The starting design is an 87-residue minibinder modelled against a bacterial single-stranded DNA-binding protein of the PC4/YdbC family. All structures and changes in binding described here are computational predictions, not experimental observations.

Target sequence: MAKDFEYEILEQLGEFSNNGRGMVKEVNVISWNGADGKVDIRNWKEDHSRMGKGISLTHAEARKLRDLLNDIDLGSDDESSEDEEI

Starting design: SDKEKIRILLRKASSLVQRIANDPEYENPFDDMQTIIDYLKQAKELAPDSELIRSYLEQAKKLGFGYIQNPNDEDIVIIYELIESLL

Modelled complex:
């Protein structure tokens, strides 16, 4: 059957959560049906064989999300800040 | 009969839409939405003169594409209702 939906991961920005059951939350840039890339946050199988649910963001939406998140005090990881080096 | 084959295809599509919609951690909406569209395409081939099936296939394609990018309750309900109305 001819596919109606296609995607291409143009850039892998990184994973930020792994549920220990083979799914990871990732940030990527994805082209949907050949369109210009959009920022994308979603669950994936670790080998990318399965695309889960998530959210696709325009660049403007991603910029606003970045700014909103920067306004939240998220604290430090358990590893403490003295483990960070310049 | 072609009518019965169409009904089977529509029931498969409807059932799959329900699974995608009702599980917030559903693991494969991209491929399964394509499968839903493929069932509707097969129904269209069995009733090529049906303007209703053709129209609803095109609507389901647009809404499905939007849903896999940004899941939302409004669009998935519309897709479900389009399919159910053909049964």
């Amino acid at each position: 059957m001819a596919k109606d939906f296609e995607y291409e991961i143009l850039e892998q920005l990184g994973e930020f959560s792994n549920n220990g059951r083979g799914m990871v939350k990732e940030v990527n840039v994805i082209s949907w049906n050949g369109a210009d890339g959009k920022v994308d946050i979603r669950n994936w199988k670790e080998d990318h064989s399965r695309m889960g649910k998530g959210i696709s963001l325009t660049h403007a939406e991603a910029r606003k999300l970045r700014d909103l998140l920067n306004d939240i005090d998220l604290g430090s990881d358990d590893e403490s800040s003295e483990d960070e080096e310049i | 009969s072609d009518k019965e084959k169409i009904r089977i295809l529509l029931r498969k599509a409807s059932s799959l839409v329900q699974r995608i919609a009702n599980d917030p951690e559903y693991e494969n909406p991209f491929d399964d939405m394509q499968t839903i569209i493929d069932y509707l395409k097969q129904a269209k081939e069995l009733a090529p003169d049906s303007e209703l099936i053709r129209s609803y296939l095109e609507q389901a394609k647009k809404l499905g594409f939007g849903y896999i990018q940004n899941p939302n309750d409004e669009d998935i309900v519309i897709i479900y209702e389009l399919i159910e109305s053909l049964l």

The binder engages mainly through its second and third helices. Its F30, M33, I37, F65 and I68 gather around target F5, and F30, F65 and I68 also reach target W32. Binder Q34 hydrogen-bonds to the target's N-terminal loop, where D4 forms salt bridges with binder K41 and K61. Target K53, on a strand, lies against binder P29 and P71 and hydrogen-bonds to Y67 and the backbones of I20 and D23. Each mutant is made from, and compared with, the best design so far, called the incumbent. All substitutions are in the binder.

The Q34Y/I68Y mutant is a far poorer predicted binder than the starting design, with no reliable bound arrangement. In the incumbent, Q34 hydrogen-bonds to the backbone of target D4 and F5, while I68 in helix 3 rests on target F5 and W32. Tyrosine may be too bulky at either site, but the two effects cannot be separated.

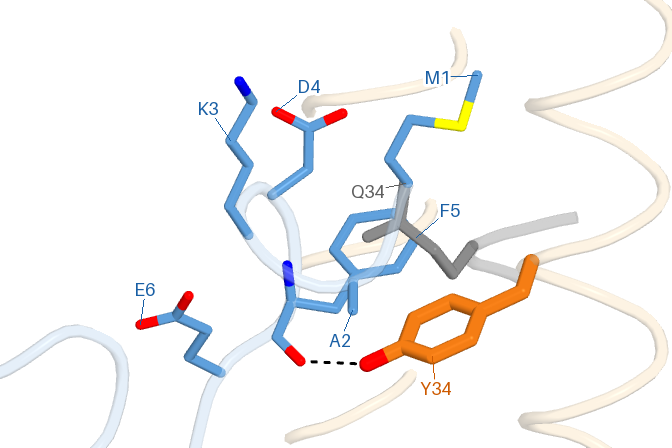
Q34Y beside target residues M1 to E6, with the old side chain in gray, the new one in orange and the target's residues in blue. In every panel, a dashed line is a polar contact in that particular model; the discussion ignores those that don't recur across predictions.

With F30K, the modelled interface deteriorates sharply and no dependable pose emerges. The original ring in helix 2 lies against target F5, E6, Y7, W32 and M51. Lysine probably fails to cover this largely aromatic surface and brings a charge that is costly to bury.

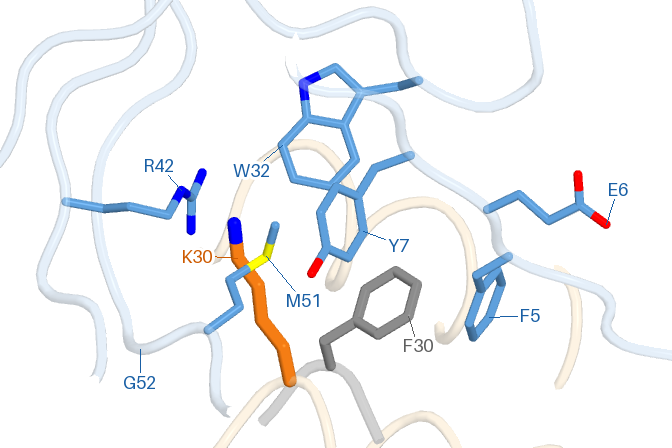
F30K laid onto the earlier design's pose, with target F5, Y7, W32 and M51.

I37R heavily underperforms in silico, and the model cannot place it with confidence. Isoleucine in helix 2 supplies a nonpolar contact to target F5. Although the acidic target D4 is nearby, a long, charged arginine seems a poor replacement beside the ring.

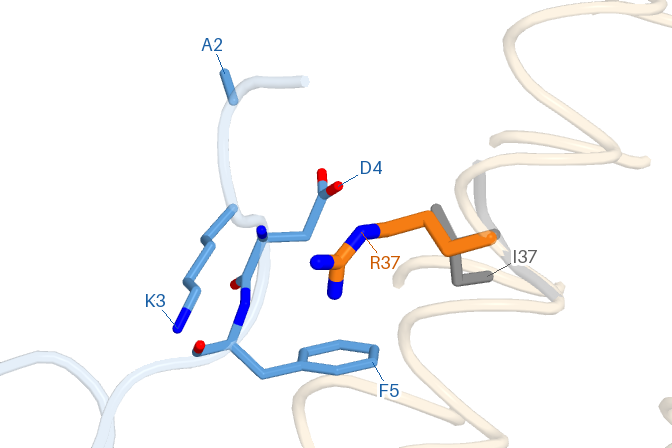
I37R superimposed on the earlier design's pose, with target A2, K3, D4 and F5.

P71S is much less likely to bind, by the model, and its position on the target is uncertain. The proline sits in the loop after helix 3, against target K53. Serine offers less nonpolar surface and more backbone freedom, which could unsettle the neighbouring binder Q69 and N70 where they hydrogen-bond to target S56.

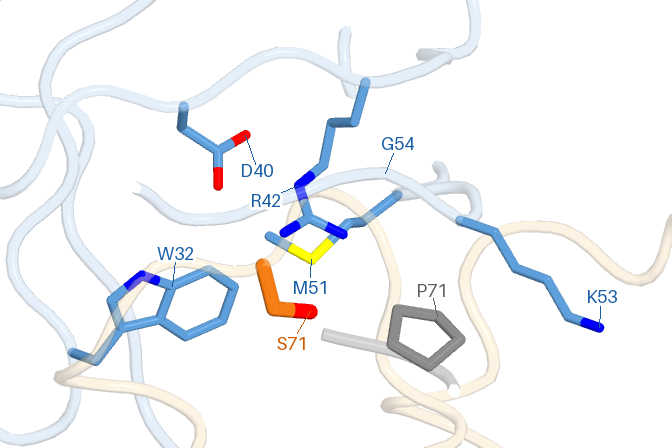
P71S laid onto the earlier design's pose, with target R42, M51, K53 and G54.

I68M gives a poorer predicted binder. The backbone hydrogen bond to target R42 survives, but methionine loses isoleucine's contacts with target F5 and W32. Binder F30 also parts from target E6, and Q34 fits less closely against target K3 and D4. This suggests that the compact, branched shape matters as well as hydrophobicity.

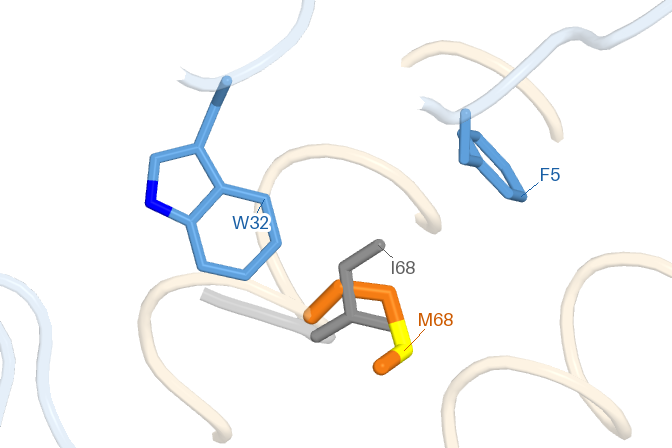
I68M with target F5 and W32.

P24D outperforms the starting design in silico and becomes the incumbent. Both proline and aspartate at this loop position only graze target K53, so direct contacts do not explain the gain. A negative charge near the lysine may help, though no salt bridge is modelled.

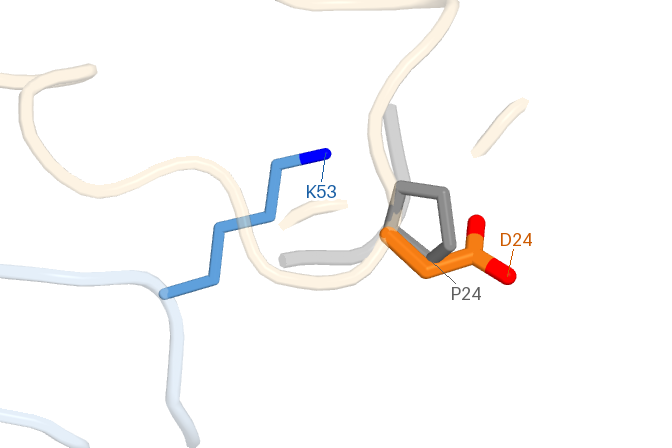
P24D with target K53.

For F30L/K41S, the modelled interface deteriorates severely, leaving no credible docking. Leucine offers less surface than F30 to the patch around target F5, Y7 and W32. Serine is uncharged and probably too short to replace K41, which touches target M1, hydrogen-bonds to the A2 backbone and pairs with D4. Either substitution could be responsible.

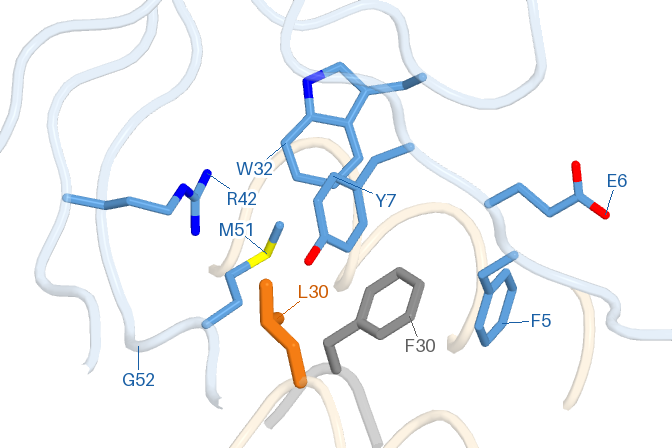
F30L laid onto the earlier design's pose, with target F5, Y7, W32 and M51.

M33Q is a much poorer predicted binder, and the model settles on no trustworthy complex. Methionine in helix 2 rests against target F5. Glutamine is similar in length, so the likely problem is a polar amide where the ring favors a nonpolar neighbour.

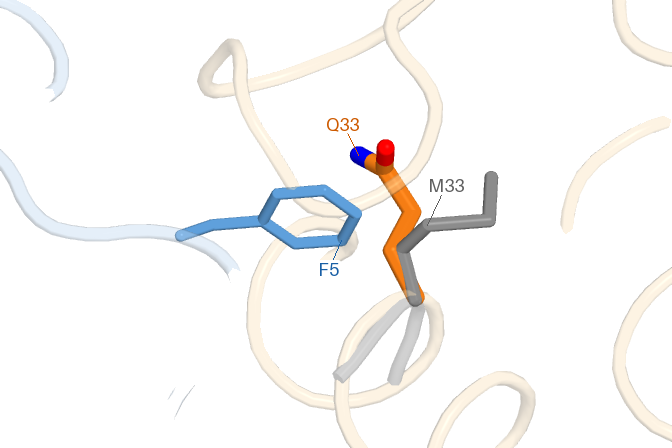
M33Q superimposed on the earlier design's pose, with target F5.

Q34N is more likely to bind, by the model, and joins P24D in the incumbent. The shorter amide keeps the contacts with target K3 and F5 and the hydrogen bonds to the D4 and F5 backbone. Elsewhere, binder D38 no longer sits close to the like-charged target D4, while binder K41 loses its contacts with target M1 and A2. Relief of that repulsion may contribute to the gain.

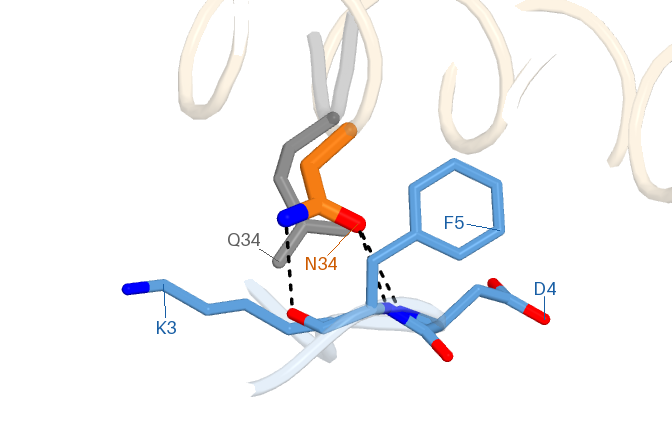
Q34N with target K3, D4 and F5.

The modelled interface improves with I37M/L87I, and both substitutions are carried forward. Methionine keeps the contact with target F5 but not isoleucine's contact with D4, and the C-terminal residue 87 has no persistent target contact in either form. The backbone of binder D23 regains its hydrogen bond to target K53. Position 37 is the more plausible source because it lies in the interface, but neither substitution is tested alone.

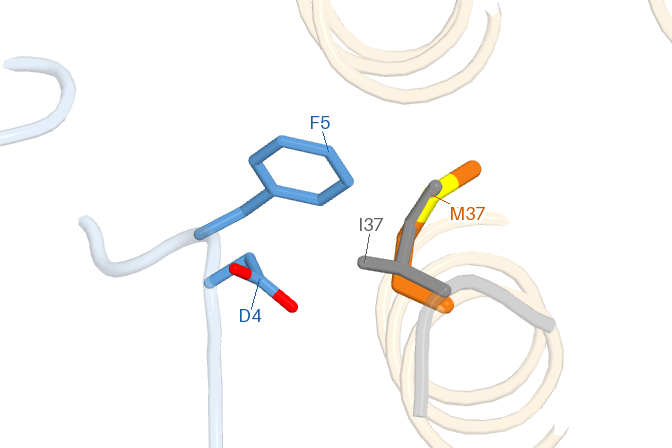
I37M with target D4 and F5.

N34Y/K41R underperforms by a wide margin in silico and yields no reliable pose. It removes the small amide that bonds to the backbone of target D4 and F5, and changes the lysine paired with D4. Arginine retains the charge, and tyrosine at 34 also featured in the poorly ranked Q34Y/I68Y, so suspicion falls on the ring, without proof.

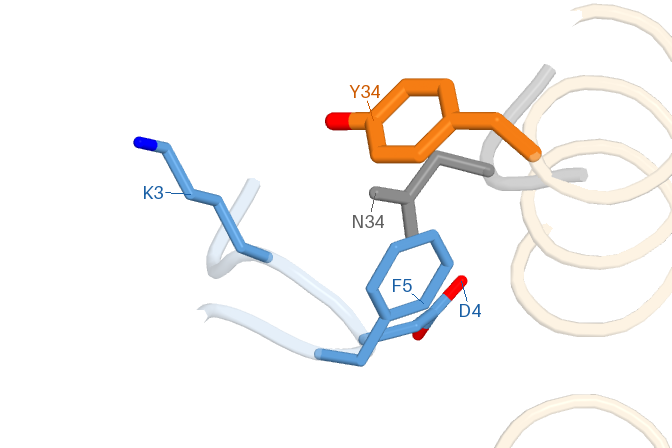
N34Y with target K3, D4 and F5.

P71W makes a far poorer predicted binder. Tryptophan still touches target K53 and additionally reaches G54, while binder D38 meets target M1. However, binder Y67 loses its hydrogen bond to target K53, suggesting that the large ring disturbs the arrangement around the lysine. Together with P71S, this points to a need for proline's compact, rigid shape.

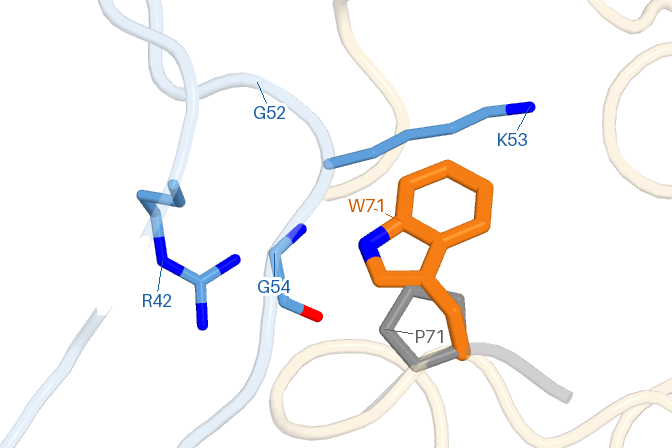
P71W with target R42, G52, K53 and G54.

By the model, K41N/F65I is less likely to bind. Asparagine reduces the salt bridge with target D4 to a hydrogen bond, and isoleucine in helix 3 keeps target F5 and W32 but loses N33. Binder Q69 gains contact with target S56, yet binder I20 and D23 release target K53 and F30 leaves target W32. The lost charge pair may matter, although its effect is not isolated.

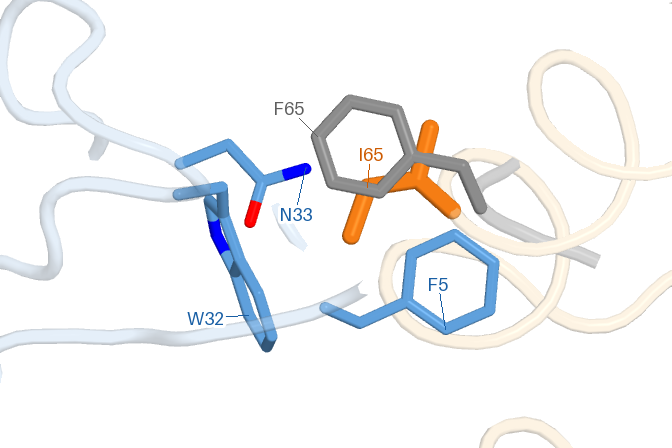
F65I with target F5, W32 and N33.

M33S causes a large deterioration of the modelled interface, with no convincing bound position. Serine is polar and probably too short to reach target F5 as methionine does. Since glutamine also fares badly here, a sizeable nonpolar side chain appears necessary.

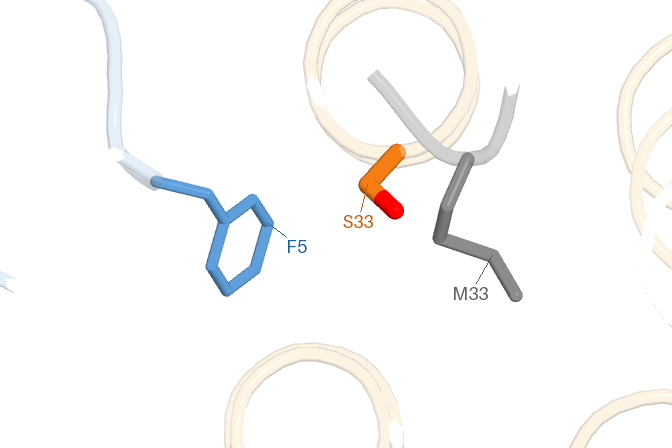
M33S laid onto the earlier design's pose, with target F5.

G64M/F65L underperforms the incumbent in silico. Methionine in helix 3 contacts target F5, which glycine only brushed, and leucine keeps target F5 and N33 but gives up W32. Binder K61 gains target F5 and Q69 gains S56, but binder I20, P29 and F30 lose contacts with target K53, G52 and W32, respectively. Binder D38 again approaches the like-charged target D4. Added bulk beside target F5 may shift the whole binder.

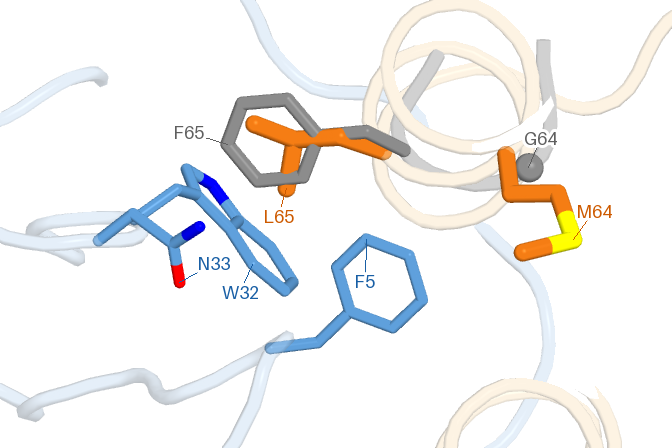
G64M and F65L with target F5, W32 and N33.

I68R is far less likely to bind, by the model, which cannot dock it reliably. Arginine would put a charge where isoleucine meets target F5 and W32, near the positive target R42. As with methionine, a long, flexible chain seems unable to reproduce the branched fit.

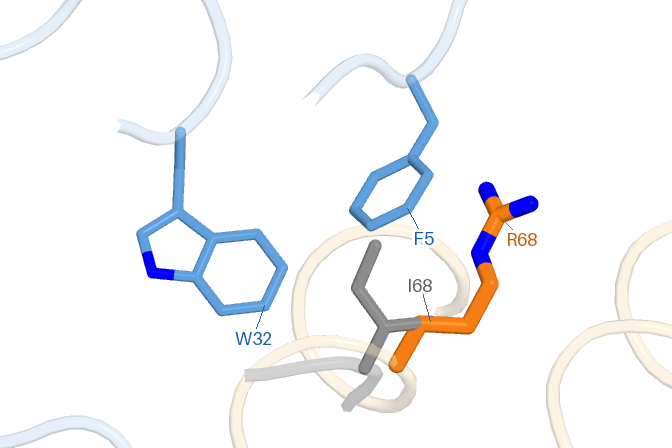
I68R with target F5 and W32.

P29L/F65L is a better predicted binder and replaces the incumbent. Leucine 29 in helix 2 keeps the contacts with target G52 and K53 and adds a backbone-to-backbone hydrogen bond with target M51, plausibly because it has the amide hydrogen that proline lacks. Leucine 65 touches target F5 and N33 but not W32. Binder F30 also loses target W32, while Q69 gains target S56. Because F65L appeared in the poorer G64M/F65L too, P29L is the likelier contributor, though it is not tested alone.

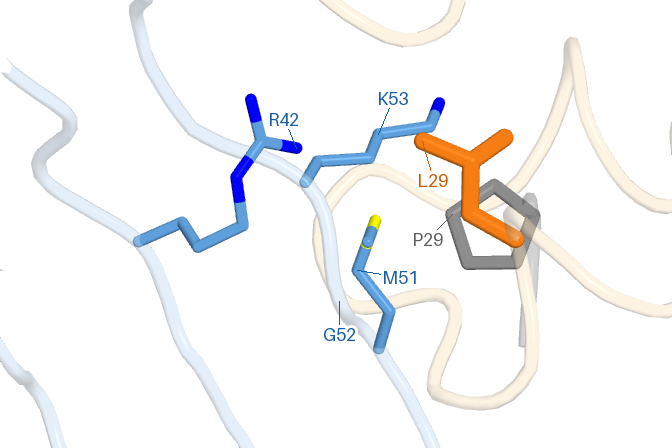
P29L with target R42, M51, G52 and K53.

The best design overall is P24D/P29L/Q34N/I37M/F65L/L87I. It is a far better predicted binder than the starting design, and its interface is modelled with confidence.

Final design: SDKEKIRILLRKASSLVQRIANDDEYENLFDDMNTIMDYLKQAKELAPDSELIRSYLEQAKKLGLGYIQNPNDEDIVIIYELIESLI

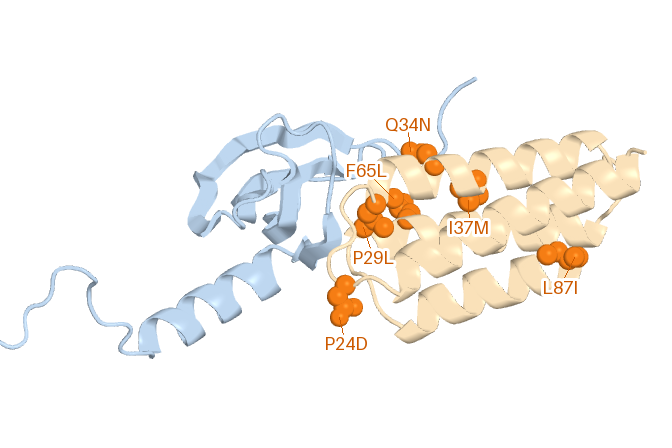
The whole final complex, with the target in pale blue, the binder in pale orange and side chains that differ from the start as orange spheres.

The predictions favor, above all, a nonpolar enclosure for target F5. In the binder this means phenylalanine at 30, methionine at 33, methionine or isoleucine at 37, leucine or phenylalanine at 65, and isoleucine at 68, which also covers target W32. The target's N-terminal loop is best served by a small amide at binder position 34 that bonds to its backbone, with lysines at 41 and 61 paired to target D4.

Around target M51 to K53, the model favors a nonpolar binder residue at 29 with a free backbone amide, proline at 71, an intact hydrogen bond from Y67 and aspartate over proline at 24. Binder positions 68 to 70 hold target R42 and S56 largely through hydrogen bonds involving backbone atoms. The predictions argue against polar or charged replacements in the cluster around target F5, unbranched chains at binder position 68 and a large ring at 71. With less certainty, they also argue against tyrosine at 34, added bulk at 64 and loss of the positive charge at 41.